Researcher: This site on a Bacteroidota VRR-NUC domain protein sets charged glutamates beside oily phenylalanines. How can an antibody Fv accommodate both?

The target is: MSEIQLQSKCFQWLWNNYPQTRRKFFHVPNGGSRNAVEGMQLKASGVVAGIPDCVLIHMGNAYGFEMKTQSGKVSPEQQKVHKVWQDDGTPVYIIRSFEEFQFEIFTIIGEPKKEVAA

The starting design is: VH: QVQLVQSGAEVKKPGSSVKVSCKASGGTFTRYKINWVRQAPGQGLEWMGGILVLPGIPNYAQKFQGRVTITADKSTSTAYMELSSLRSEDTAVYYCARQDFYPGYTLWYFPVWGQGTTVTVSS VL: QSVLTQPPSASGTPGQRVTISCSGSSSNIGSYSVNWYQQLPGTAPKLLIYDNNERASGVPDRFSGSKSGTSASLAISGLQSEDEADYYCAAWDDSLDENVFGGGIKLTVL

Modeller: It begins with polar groups facing the glutamates and hydrophobic side chains against the rings. Every structure and outcome here is predicted, and none is measured. Numbering is sequential along each chain, with H: for heavy, L: for light and no prefix for the target. Each candidate is built on, and compared with, the best design so far.

Researcher: What happens with tyrosine in place of H:Lys33 and histidine in place of H:Tyr105?

Modeller: The modelled interface deteriorates sharply. The CDR-H1 lysine forms a salt bridge with Glu99, and the backbone of H:Tyr105 in CDR-H3 hydrogen-bonds to Glu100. Losing the charge pair may matter, but the changes come together and the new contacts are uncertain.

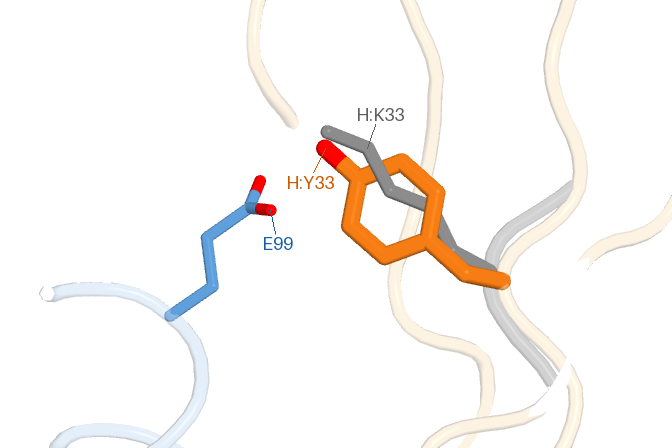
Tyrosine in place of H:Lys33 is overlaid on the earlier pose near Glu99, with the old side chain gray, the new orange and the target blue. Dashes in these pictures mark polar contacts in a single prediction; only those that persist from model to model count as bonds in the text.

Researcher: And proline in place of H:Phe101?

Modeller: That is predicted to weaken binding greatly. This CDR-H3 ring rests against Glu99 and Phe103. Proline cannot be placed reliably, but it offers less surface and might distort the loop.

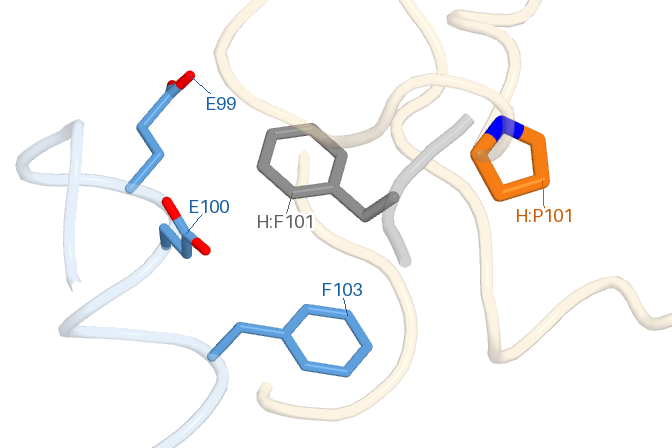
Proline in place of H:Phe101 is overlaid on the earlier pose beside Glu99, Glu100 and Phe103.

Researcher: What about phenylalanine in place of H:Pro55?

Modeller: The modelled interface deteriorates badly. The CDR-H2 proline nestles against Phe103 and Phe106, whereas its replacement has no dependable position. Proline's compact, rigid ring may fit where a large aromatic cannot.

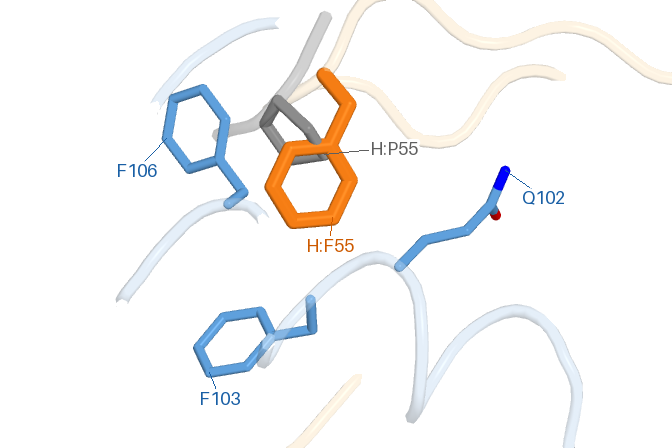
Phenylalanine in place of H:Pro55 appears with Gln102, Phe103 and Phe106.

Researcher: Asparagine in place of H:Pro55, with lysine in place of L:Tyr32?

Modeller: Together they are predicted to weaken binding severely. They remove proline's hydrophobic contact and the CDR-L1 ring lying against Gln70, leaving the arrangement unclear. Polar asparagine probably suits the phenylalanines poorly, though either change could be responsible.

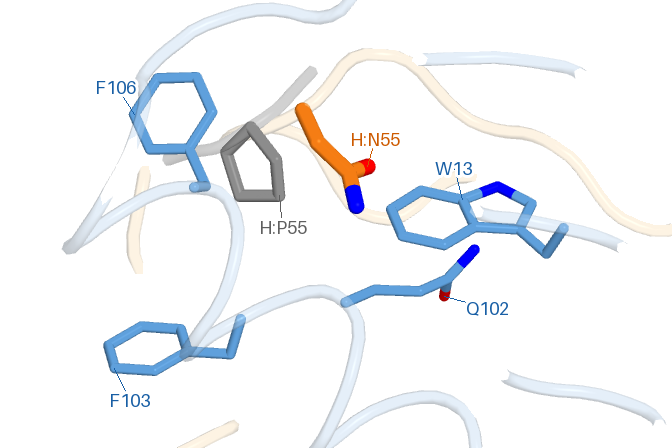
Asparagine in place of H:Pro55 is shown with Trp13, Gln102, Phe103 and Phe106.

Researcher: How about valine in place of both H:Ile57 and L:Asp97?

Modeller: The modelled interface deteriorates greatly. The CDR-H2 isoleucine contacts Trp13 and Gln102, while the CDR-L3 aspartate forms a salt bridge with Lys9. Valine shortens one and removes the other's charge. Their effects cannot be separated, and the new contacts are unresolved.

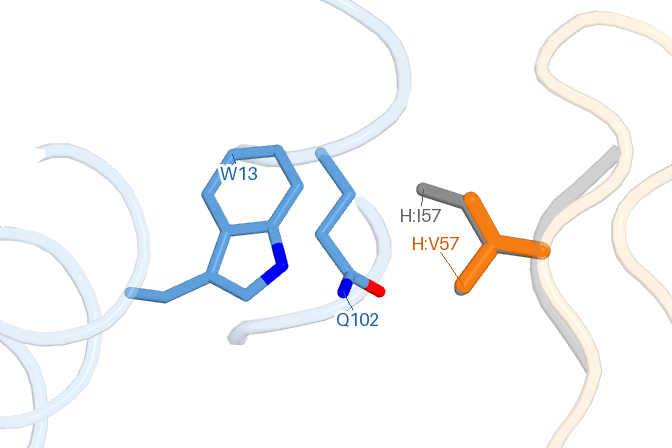
Valine in place of H:Ile57 is overlaid on the earlier pose near Trp13 and Gln102.

Researcher: What does threonine in place of H:Lys33 do?

Modeller: It is predicted to weaken binding sharply. No trustworthy arrangement emerges, but short, neutral threonine presumably cannot replace lysine's attraction to Glu99.

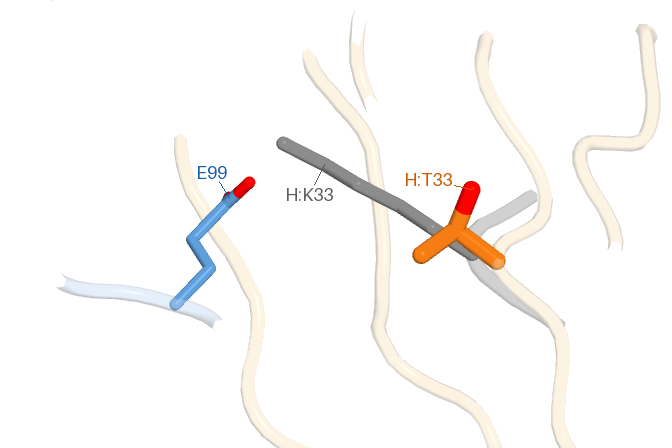
Threonine in place of H:Lys33 is overlaid on the earlier pose beside Glu99.

Researcher: And asparagine in place of H:Leu52?

Modeller: The modelled interface deteriorates severely. This CDR-H2 leucine leans on Glu99 and Gln102. Asparagine's placement is uncertain, but its size is similar, suggesting that nonpolar surface matters here even against polar residues.

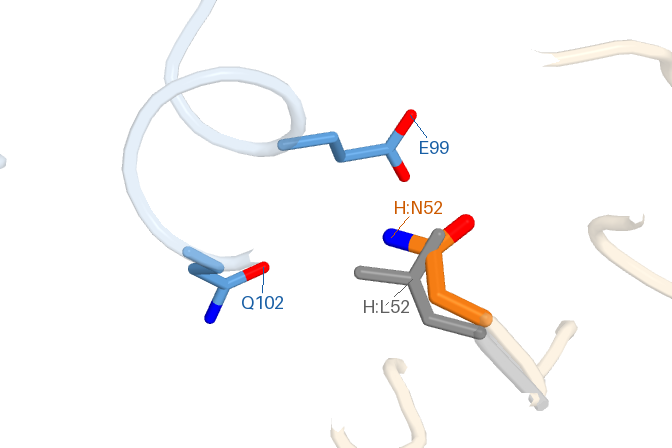
Asparagine in place of H:Leu52 appears with Glu99 and Gln102.

Researcher: Tryptophan in place of H:Leu52, plus tyrosine in place of H:Phe101?

Modeller: This candidate is predicted to weaken binding greatly. Both original residues press against Glu99, and neither replacement can be located with confidence. Extra bulk may crowd the target helix, though neither change is tested alone.

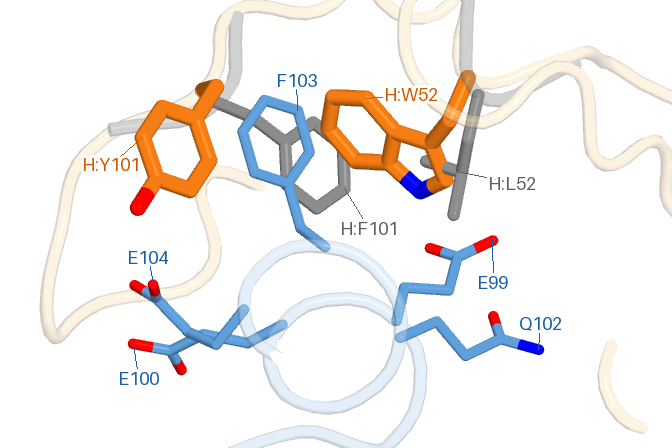
Tryptophan in place of H:Leu52 and tyrosine in place of H:Phe101 are overlaid on the earlier pose near Glu99, Gln102 and Phe103.

Researcher: What about tyrosine in place of H:Lys33 by itself?

Modeller: The modelled interface deteriorates sharply, even with H:Tyr105 intact. The new geometry is unreliable, but tyrosine and threonine both lack lysine's charge, which points to the Glu99 salt bridge.

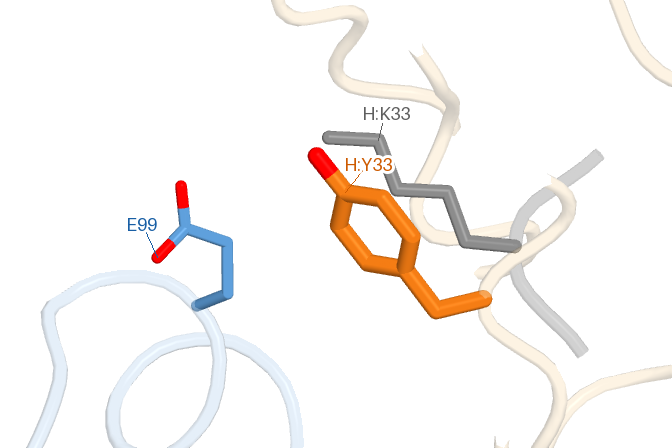
Tyrosine in place of H:Lys33 is shown with Glu99.

Researcher: And threonine in place of L:Asp94?

Modeller: Predicted binding is essentially unchanged. This CDR-L3 position keeps its contact with Met1 but loses a hydrogen bond to that residue's backbone, so the bond seems to contribute little. The change is not kept, and the starting sequence remains the best design so far.

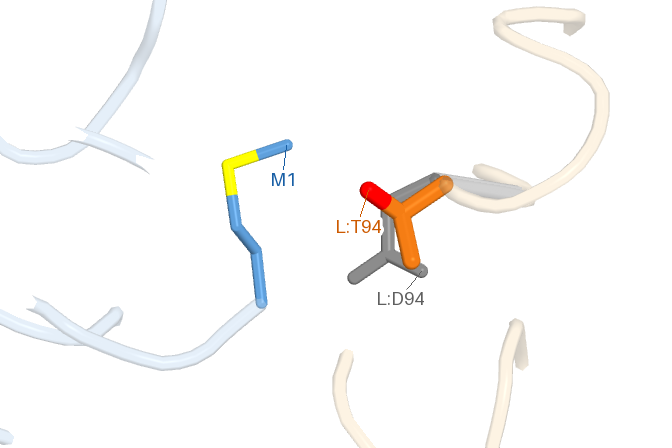
Threonine in place of L:Asp94 appears beside Met1.

Researcher: What follows from histidine in place of L:Tyr32 and lysine in place of L:Glu54?

Modeller: The modelled interface improves, and both changes carry forward. Where tyrosine lies against Gln70, the smaller histidine only grazes Gln70 and Met1. The CDR-L2 position has no consistent target contact as either glutamate or lysine.

Elsewhere, H:Arg31 gains contact with Phe103, and the H:Gly104 backbone gains a hydrogen bond to Arg96. Meanwhile H:Leu54 loses contact with Phe103, and H:Trp108 loses its hydrogen bond to Gln70. The antibody may settle differently, but neither change can be credited alone.

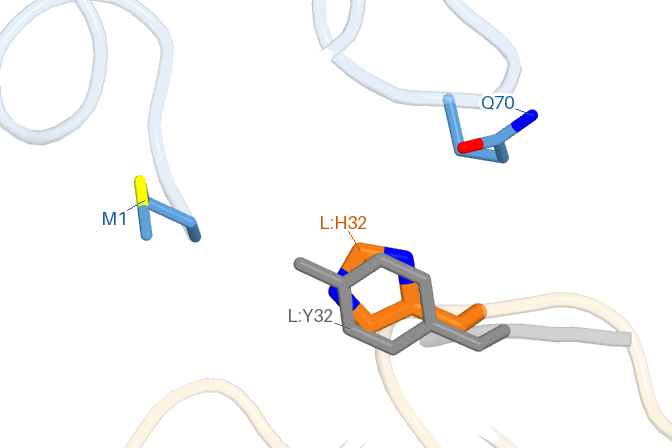
Histidine in place of L:Tyr32 is shown with Met1 and Gln70.

Researcher: On that background, what about aspartate in place of H:Leu54?

Modeller: It is predicted to weaken binding greatly. The CDR-H2 leucine still rests on Phe106. Aspartate's position is unresolved, but burying a charge against that ring would probably be costly.

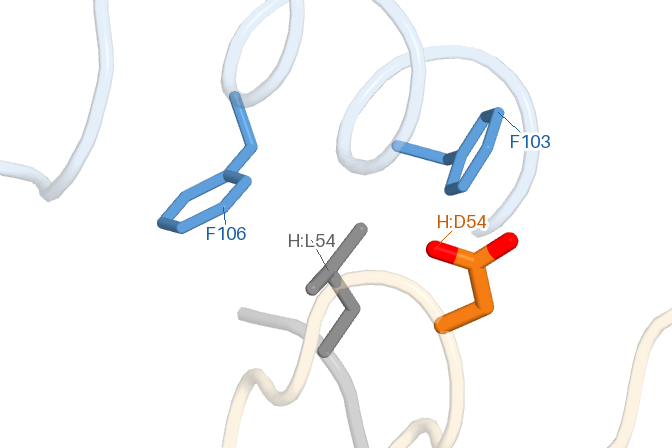
Aspartate in place of H:Leu54 appears with Phe103 and Phe106.

Researcher: Glutamate in place of H:Thr106, with asparagine in place of H:Leu107?

Modeller: The modelled interface deteriorates badly. In CDR-H3, the threonine sits against Ser97 and hydrogen-bonds to it and Glu100, while the leucine only brushes Gln70. Glutamate removes the hydroxyl and might repel Glu100, but the new contacts are uncertain and asparagine could contribute.

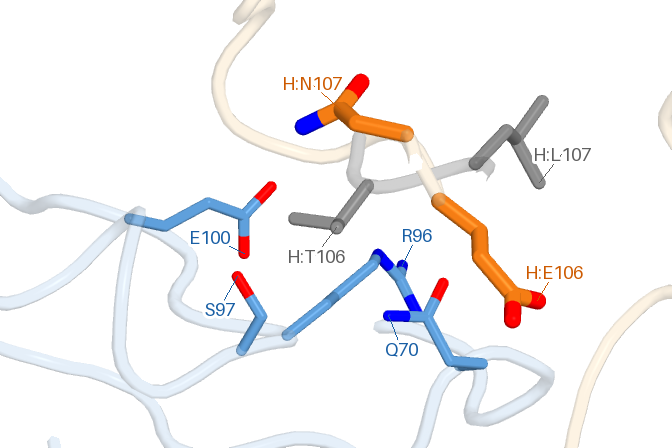
Glutamate in place of H:Thr106 and asparagine in place of H:Leu107 appear with Gln70, Arg96, Ser97 and Glu100.

Researcher: And tyrosine in place of H:Phe101, with aspartate in place of H:Leu107?

Modeller: The pair is predicted to weaken binding severely. Phenylalanine's contacts with Glu99 and Phe103, and leucine's faint one with Gln70, give way to no clear arrangement. A buried hydroxyl or another negative charge near the glutamates could each explain it.

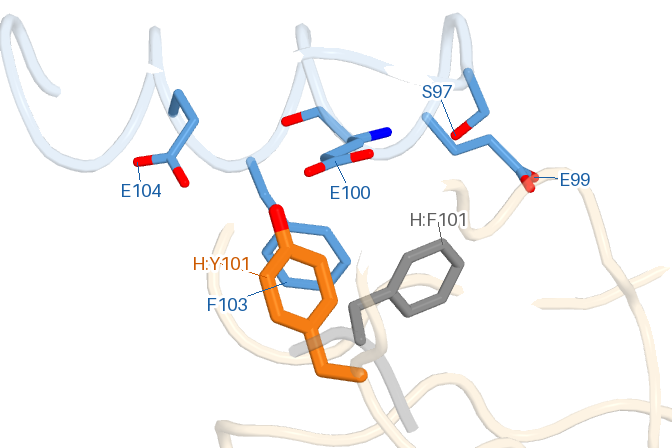
Tyrosine in place of H:Phe101 is overlaid on the earlier pose near Glu99, Glu100 and Phe103.

Researcher: What does aspartate in place of H:Thr30 do?

Modeller: It is predicted to strengthen binding, and it is kept. Both residues merely skim Phe103 from CDR-H1, so direct contacts do not explain the gain. Elsewhere, H:Phe101 gains contact with Glu100, and H:Gly104 forms a backbone-to-backbone hydrogen bond with Ile94 on a target strand. The effect may be indirect.

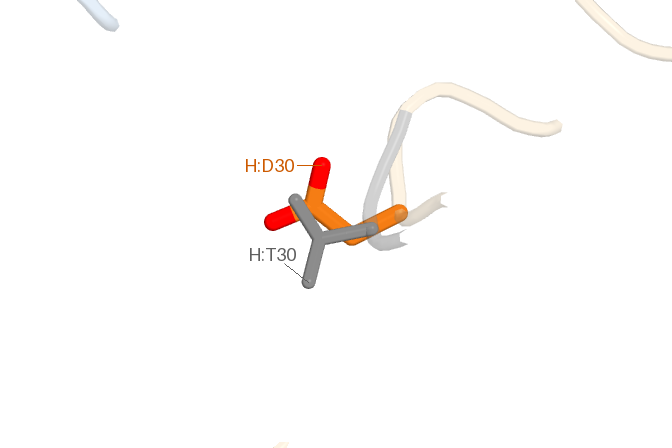
Aspartate in place of H:Thr30 is shown with no target residue close enough to draw.

Researcher: Which design is best overall?

Modeller: The one with aspartate in place of H:Thr30, histidine in place of L:Tyr32 and lysine in place of L:Glu54. Its modelled interface improves greatly over the start, although confidence in that interface is moderate.

Its sequence is: VH: QVQLVQSGAEVKKPGSSVKVSCKASGGTFDRYKINWVRQAPGQGLEWMGGILVLPGIPNYAQKFQGRVTITADKSTSTAYMELSSLRSEDTAVYYCARQDFYPGYTLWYFPVWGQGTTVTVSS VL: QSVLTQPPSASGTPGQRVTISCSGSSSNIGSHSVNWYQQLPGTAPKLLIYDNNKRASGVPDRFSGSKSGTSASLAISGLQSEDEADYYCAAWDDSLDENVFGGGIKLTVL

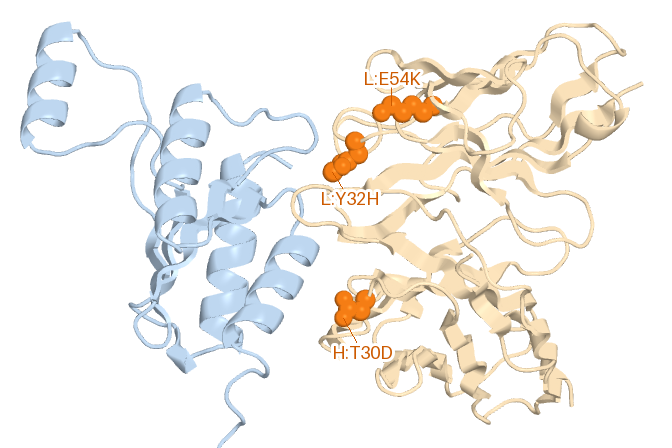
The whole final complex shows the target in pale blue, the binder in pale orange and the changed side chains as orange spheres.

Researcher: So what does this target want from a binder?

Modeller: The predictions favor a positive charge at H:Lys33 for Glu99 and a small hydroxyl side chain at H:Thr106 for Ser97 and Glu100, with the CDR-H3 backbone bonding to Ile94, Arg96 and Glu100. Around Phe103 and Phe106, they favor closely fitting nonpolar residues: H:Leu52, H:Leu54, H:Pro55 and H:Phe101. Salt bridges from H:Arg31 to Glu104 and from L:Asp97 to Lys9 also appear in the final model, though these residues, like H:Thr106, are never changed alone.

The predictions argue against neutralizing H:Lys33, putting polar groups or extra bulk into the hydrophobic cluster, and, less certainly, adding acids to CDR-H3. They favor preserving that core and varying positions at or beyond its rim.